# Fitting a helical minibinder to a MarR-type protein

How can a small binder cover a surface that is both oily and charged? This site, on an HTH MarR-type domain-containing protein from Burkholderiaceae, mixes leucines and alanines with serines and charged side chains. Burying the nonpolar groups is generally favorable, but polar groups need compensation for the water they lose.

Target sequence: MPKKTTLPLTPQQQVHLALSSELVLSARAWRKTADSALTGFGLSSAAALPLLLIGRRGNDGVRQVTLAHELGIEGPSLVRLLDQLCMQQLARRDDDPADGRAKIVSLTENGVRLAGKLEAHLAQLRASLLEAFSDDELQIALRVIRSFSSAVGASSVS

Starting binder, 63 residues with two helices: SKYERHLELQAQYDKAYDEWDAKKREFEEMGLGNVSEEEMAELDRADAREESLAAQMREVLAQ

Predicted structure:
Amino acid sequence: MPKKTTLPLTPQQQVHLALSSELVLSARAWRKTADSALTGFGLSSAAALPLLLIGRRGNDGVRQVTLAHELGIEGPSLVRLLDQLCMQQLARRDDDPADGRAKIVSLTENGVRLAGKLEAHLAQLRASLLEAFSDDELQIALRVIRSFSSAVGASSVS
Amino acid sequence: SKYERHLELQAQYDKAYDEWDAKKREFEEMGLGNVSEEEMAELDRADAREESLAAQMREVLAQ
Repeated sequence: MPKKTTLPLTPQQQVHLALSSELVLSARAWRKTADSALTGFGLSSAAALPLLLIGRRGNDGVRQVTLAHELGIEGPSLVRLLDQLCMQQLARRDDDPADGRAKIVSLTENGVRLAGKLEAHLAQLRASLLEAFSDDELQIALRVIRSFSSAVGASSVS
Repeated sequence: SKYERHLELQAQYDKAYDEWDAKKREFEEMGLGNVSEEEMAELDRADAREESLAAQMREVLAQ
């Protein structure tokens, strides 16, 4: 694009740009911070999110296809991550009693303990970043952030 | 202009992030124990470049 055709941004436009830009930068920075913290617990960064998601399902576990969908990854990629968790004795796979072709993934006792430590550590990291803000400030920030999610399908609103 | 500089940095940042992400995924598929010290150092440099570009974008928009 020719540089001479670009008009200067108004101050409000600069804030809007900064917000949308920061959404991407900060999301990626937070993911790196969270992943780095998780490697201190002996997990690959890729395996940590499946561990935490399985742990949130408790003793019921989660269907393998559902987990792949929630993670946004292909089935074979999930199988490799689950193999890692199973080799470390953090997860187990069982047949779904309602559908013998489906697999249910759940955490072992060791997996539950590790997931709990990870969740507690992440909660502490969030608190260290956010505890200086009031509840009102955090709720306003949530509304602003969520407006970017709703824009993907916003044409349904007149 | 500030907007043009932001767009240039954003393009560089997006490319750097994609390169880092692709390399990270490659190493995780290999198994991290199979990645050499020099390959890990390459990943760390890609990470640092991506982070440096993010910092530059913030600096431009903070003016």

All structures and binding effects here come from a model, and experiments might show something different. Each variant is built on the running best and compared with it. Target residues are always marked as such, and all others belong to the binder.

## The N-terminus and the central helix faces

S1, at the binder's tip, has no lasting contact with the target. What does S1L do?

Prediction: It underperforms in silico and is dropped. The model cannot place the leucine reliably, and the contacts do not explain the loss.

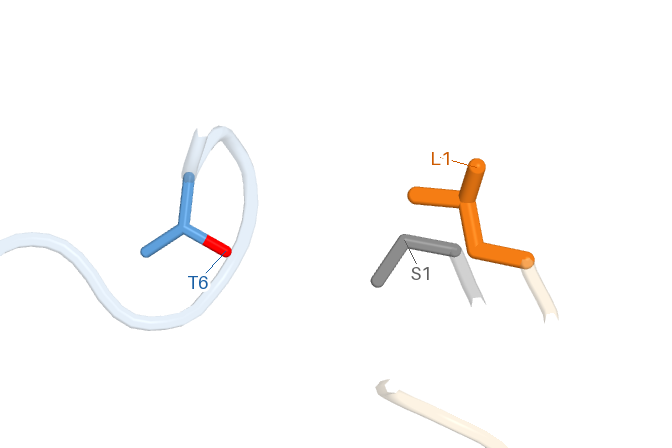
S1L near target T6, with the old side chain gray, the new one orange and the target residue blue. These views use one predicted model apiece and draw its polar contacts as dashes; only those that persist from model to model count as bonds in the text.

D47, on helix 2, forms a salt bridge with target K32. How does D47W fare?

Prediction: The mutation is predicted to be neutral, so D47 stays. Tryptophan rests against target A29 and K32, while E50 loses its bridge to target K32 and H6 gains a hydrogen bond to target S21. The new contacts may roughly repay the lost charge pairing.

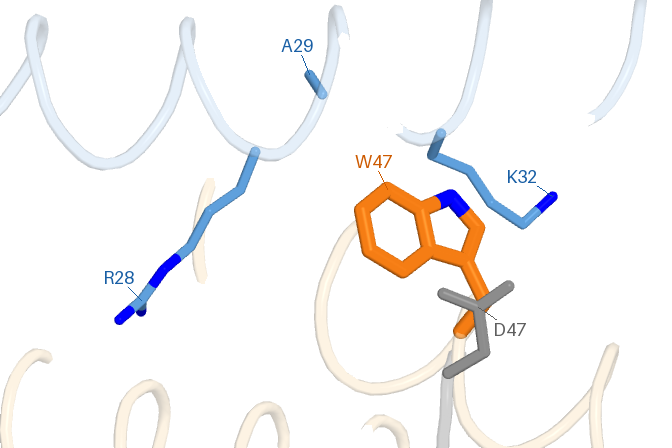
D47W with target R28, A29 and K32.

Y13, on helix 1, lies against target L25 and R28. What follows from Y13D?

Prediction: Y13D is predicted to improve binding and enters the running best. Aspartate forms a salt bridge with target R28, and Y17 and D47 now nestle against target K32. Pairing with the arginine's positive charge is apparently worth more here than the ring's packing.

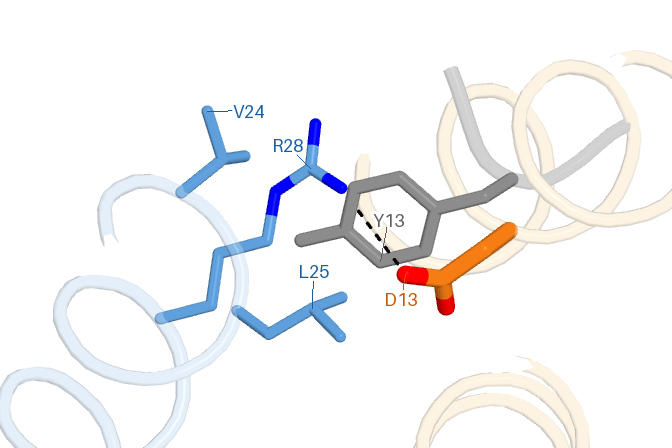
Y13D with target V24, L25 and R28.

W20, further along helix 1, leans on target K32. What about W20M?

Prediction: The variant is less likely to bind, by the model, and W20 stays. Methionine only grazes target K32, and Y17 loses its contact there. The broad ring probably supports the lysine's hydrocarbon stem in a way that the new salt bridges, K24 to target D35 and E51 to target K32, cannot replace.

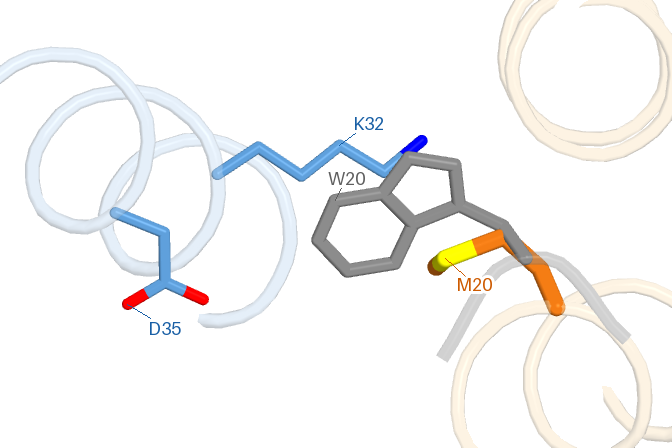
W20M with target K32 and D35.

## Around the turn between the helices

E28, late in helix 1, touches target S44 and S45, hydrogen-bonding to the latter's side chain and backbone. What does E28D do?

Prediction: It outperforms in silico and is carried forward. The shorter acid gives up those bonds and sits against target S44 and A46, while its backbone hydrogen-bonds to target Q84. A shorter reach may let this end of the helix seat more comfortably.

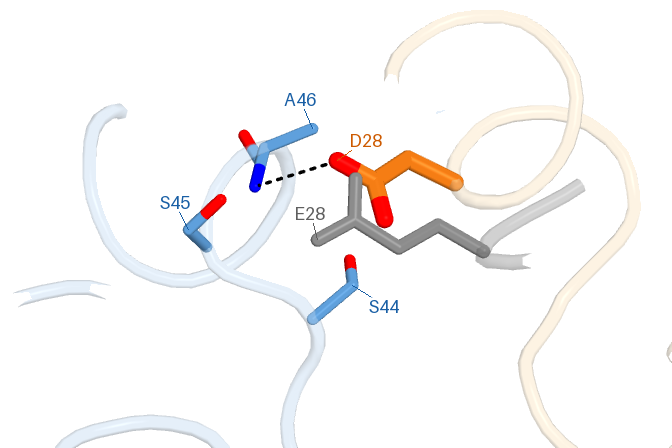
E28D with target S44, S45 and A46.

E4 pairs with target K4, D28 contacts target S44, A46 and Q84, and the loop residue L32 rests on target L43. How do E4D, D28E and L32Y fare together?

Prediction: The combination is predicted to impair binding and is discarded. D4 has no steady partner, E28 hydrogen-bonds to target S45 and A46, and Y32 merely brushes target S44. Undoing E28D and losing the leucine contact are plausible causes, but this variant cannot separate them.

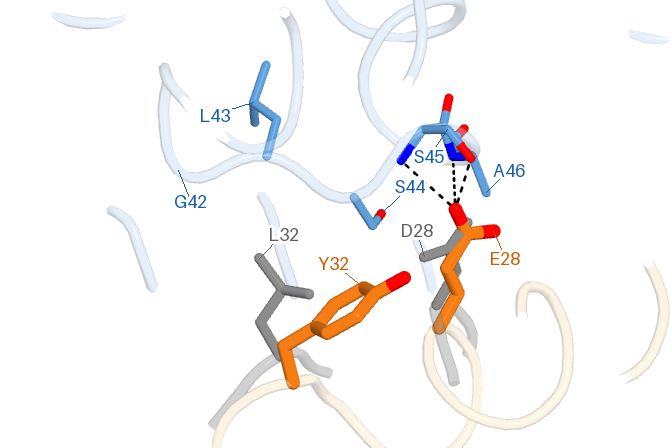
D28E and L32Y with target G42, L43, S44, S45 and A46.

M30 on helix 1, and E37 and D44 on helix 2, make no persistent target contact. What results from M30K, E37D and D44N?

Prediction: The set is predicted to be neutral and is not kept. The new side chains also leave the target alone, which may explain the tolerance, although Y17 loses contact with target K32.

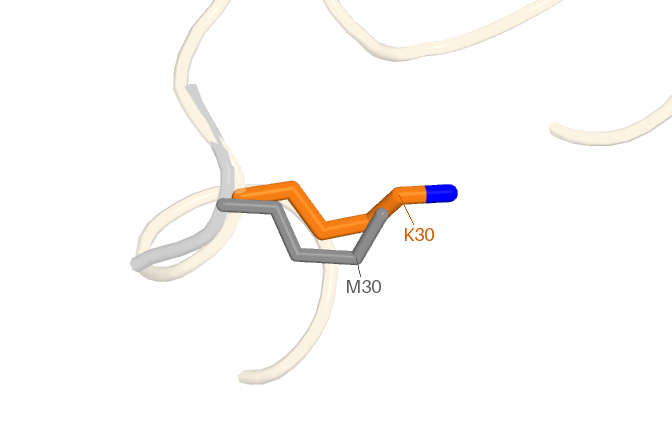
M30K, with no target residue close enough to draw.

## The charged face and its surroundings

D14, on helix 1, forms a salt bridge with target R28. What happens with D14N?

Prediction: It performs about equally in silico, and D14 stays. The uncharged amide hydrogen-bonds to target R28, perhaps enough when neighboring D13 already supplies a negative charge.

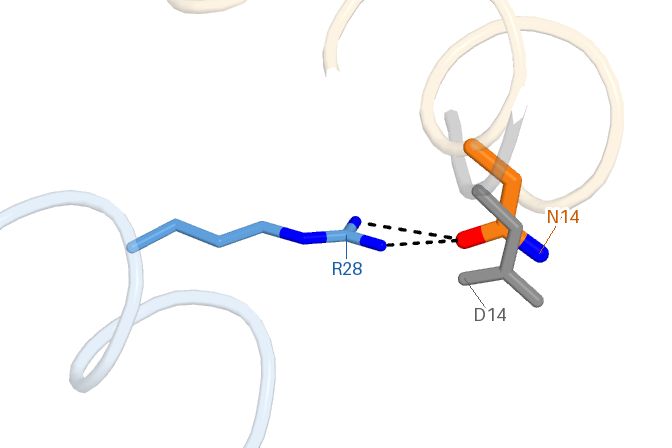
D14N with target R28.

M30 has no regular partner on the target. What does M30K do alone?

Prediction: Modelled binding is essentially unchanged, and the running best stands. Lysine finds no partner either, consistent with a position outside the interface.

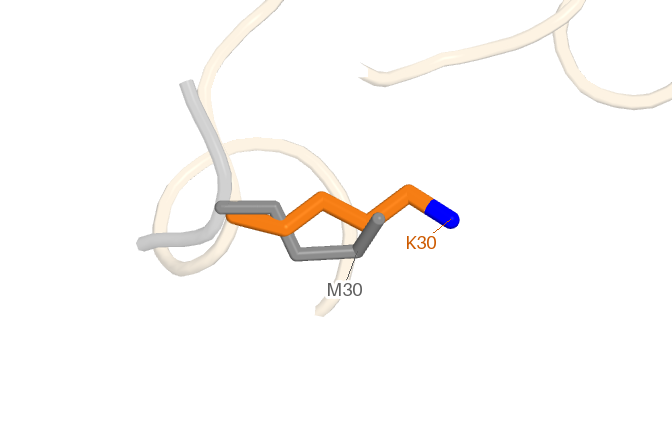
M30K, with no target residue near enough to show.

D21, on helix 1, pairs with the charge of target R31. How does D21Q fare?

Prediction: D21Q is predicted to be deleterious and is dropped. Glutamine makes only glancing contact with target R31, and Y17 loses its hydrogen bond to that arginine. The acid probably both attracts the arginine and positions it for Y17.

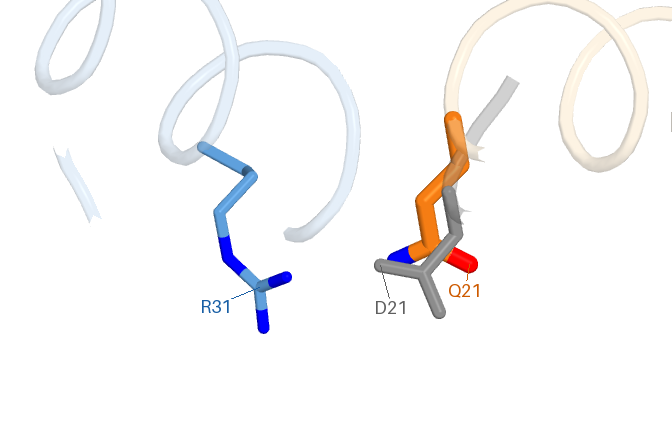
D21Q with target R31.

E29 bridges to target R80 and D47 to target K32, which E51 only skims. What follows from E29R, D47N and E51L?

Prediction: The variant is far less likely to bind, by the model, and is rejected. R29 loses the bridge, N47 still touches target K32 but with a hydrogen bond replacing the ion pair, and L51 remains marginal. Removing acids and adding a positive charge near a basic surface is the likely cost, though no single mutation can be blamed.

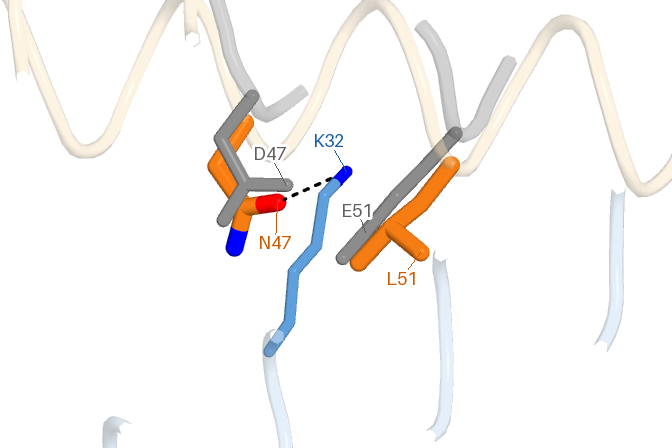
D47N and E51L with target K32.

D14 pairs with target R28 and D21 with target R31, while G31 in the loop lightly touches target Q84. What do D14E, D21W and G31S do together?

Prediction: They are predicted to impair binding greatly, and none is kept. E14 hardly engages target R28, W21 lies against target R31 without balancing its charge, and S31 has no stable contact. Y17 again loses its hydrogen bond. The resemblance to D21Q suggests that position 21 contributes, but the other mutations may too.

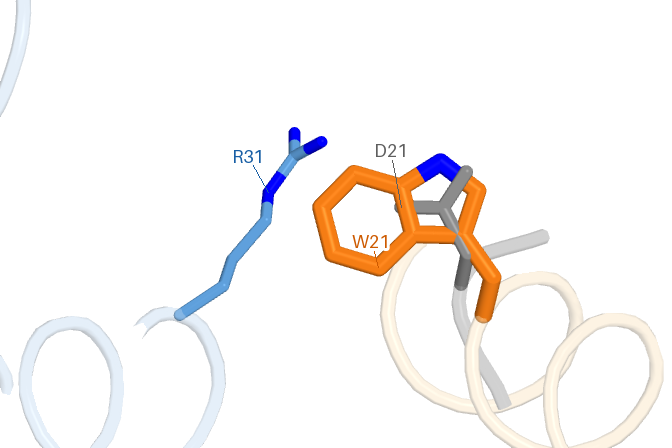
D21W with target R31.

## Along helix 1 and its ends

E4, early in helix 1, forms a salt bridge with target K4. What does E4D do alone?

Prediction: It is predicted to be neutral, and E4 stays. The shorter acid loses the bridge, suggesting that this peripheral pair matters little and that the earlier variant containing E4D suffered mainly from its other mutations.

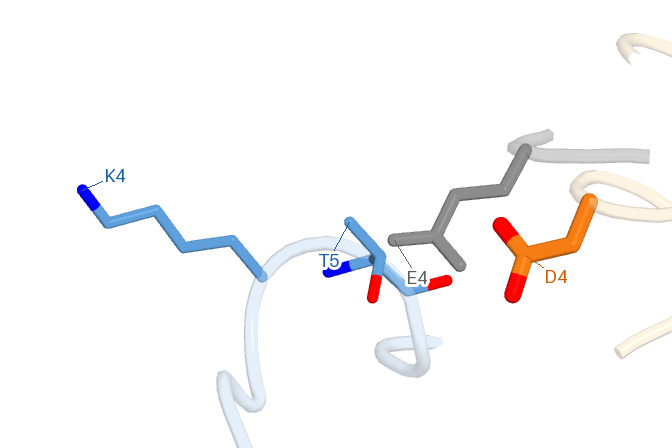
E4D with target K4 and T5.

K24 makes faint contact with target D35, S44 and S45. How does K24R fare?

Prediction: It underperforms in silico, so lysine remains. Arginine bridges to target D35 and hydrogen-bonds to target S45, but also brings its positive charge close to target R31. That repulsion may outweigh the gains.

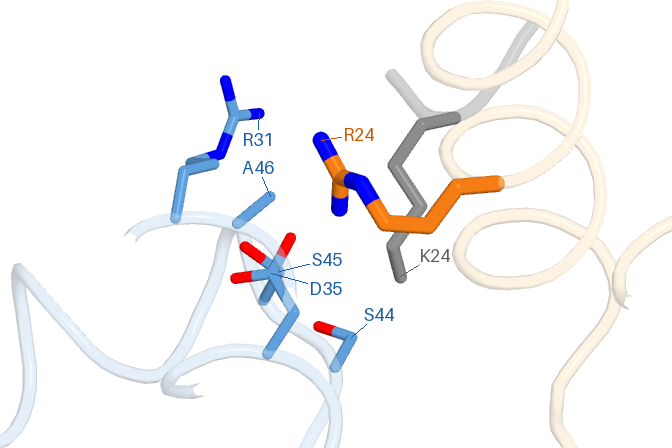
K24R with target R31, D35, S44, S45 and A46.

L7, F27 and M30, all on helix 1, lack sustained target contacts. What results from L7A, F27N and M30K?

Prediction: Together they are predicted to be beneficial, and all join the running best. None of the new residues engages the target. Elsewhere, H6 trades contact with target L17 for a hydrogen bond to target S21, and L32 gains contact with target G42. The binder may settle differently, but the contacts give no direct explanation. M30K was neutral alone, and the other mutations are not tested separately.

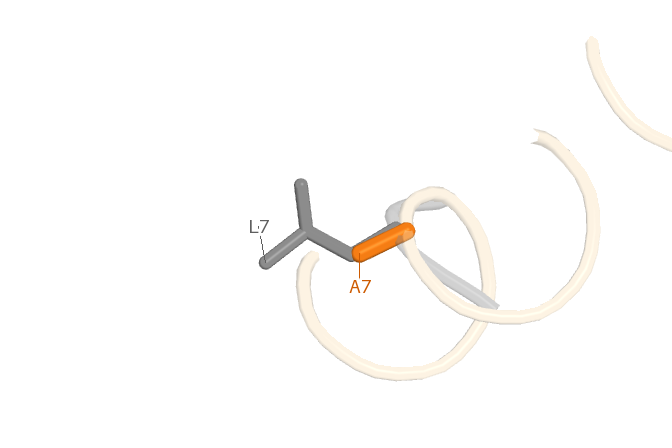
L7A, with no target residue within drawing range.

In this running best, D14 still pairs with target R28. What does D14N do here?

Prediction: It is again predicted to be neutral and is not adopted. A hydrogen bond replaces the salt bridge, and D28 loses contact with target S44. As before, D13 may provide sufficient charge.

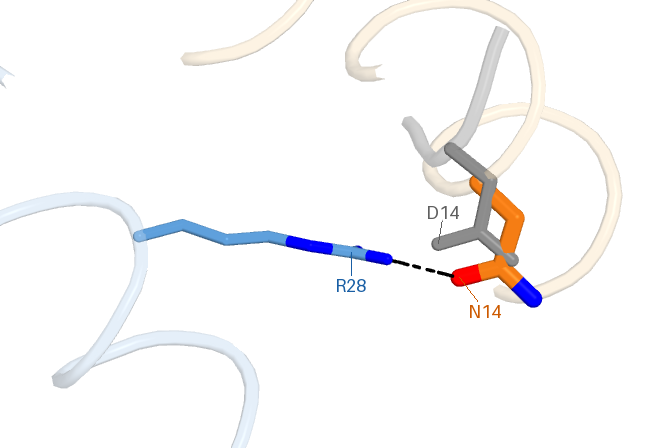
D14N beside target R28.

S1 remains without a steady target partner. What about S1N?

Prediction: The variant is about as likely to bind, by the model, so S1 stays. Asparagine hydrogen-bonds to target T6, but such a bond at a chain end probably offers little over one with water.

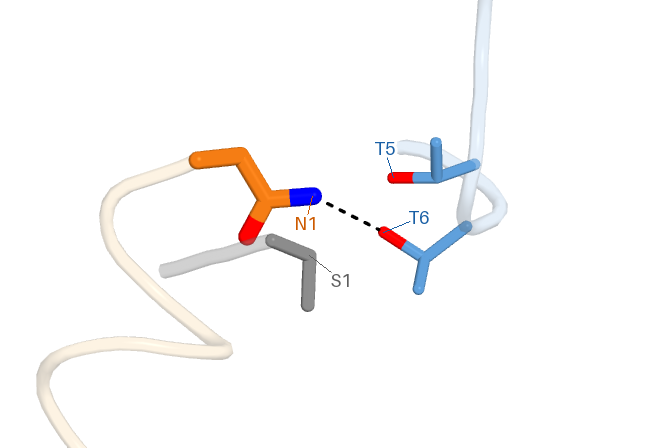
S1N with target T5 and T6.

## The whole interface

The overall best carries L7A, Y13D, F27N, E28D and M30K, and it far outperforms the starting binder in silico, with a confidently predicted interface.

Final sequence: SKYERHAELQAQDDKAYDEWDAKKRENDEKGLGNVSEEEMAELDRADAREESLAAQMREVLAQ

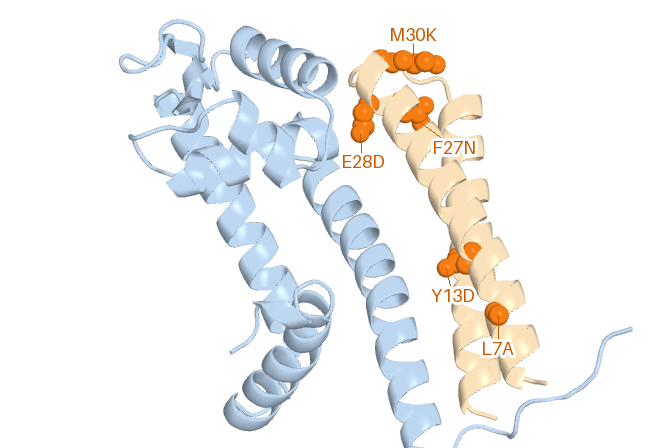
The final complex, with the target pale blue, the binder pale orange and side chains that differ from the start as orange spheres.

The predictions favor acids facing the target's basic residues, most clearly D13 at target R28 and D21 at target R31. E29 meets target R80, and D47 and E50 meet target K32, though their individual importance is less certain. Position 14 tolerates an amide, and position 47 a tryptophan.

For shape, the model prefers tryptophan to methionine at 20 and aspartate to glutamate at 28. Y17 supports target R28 and R31, and L32 covers target G42 and L43. Y3, A54, M57 and L61 cover the nonpolar stretch of target L9, L17, A18 and L25, with R58 pairing with target E22, although no variant tests these positions.

The predictions argue against removing the acid at 21, stripping several acids at once, or placing arginine at 24 or leucine at 1. An added contact is not necessarily a predicted gain, since its value depends on what it displaces and which charges lie nearby.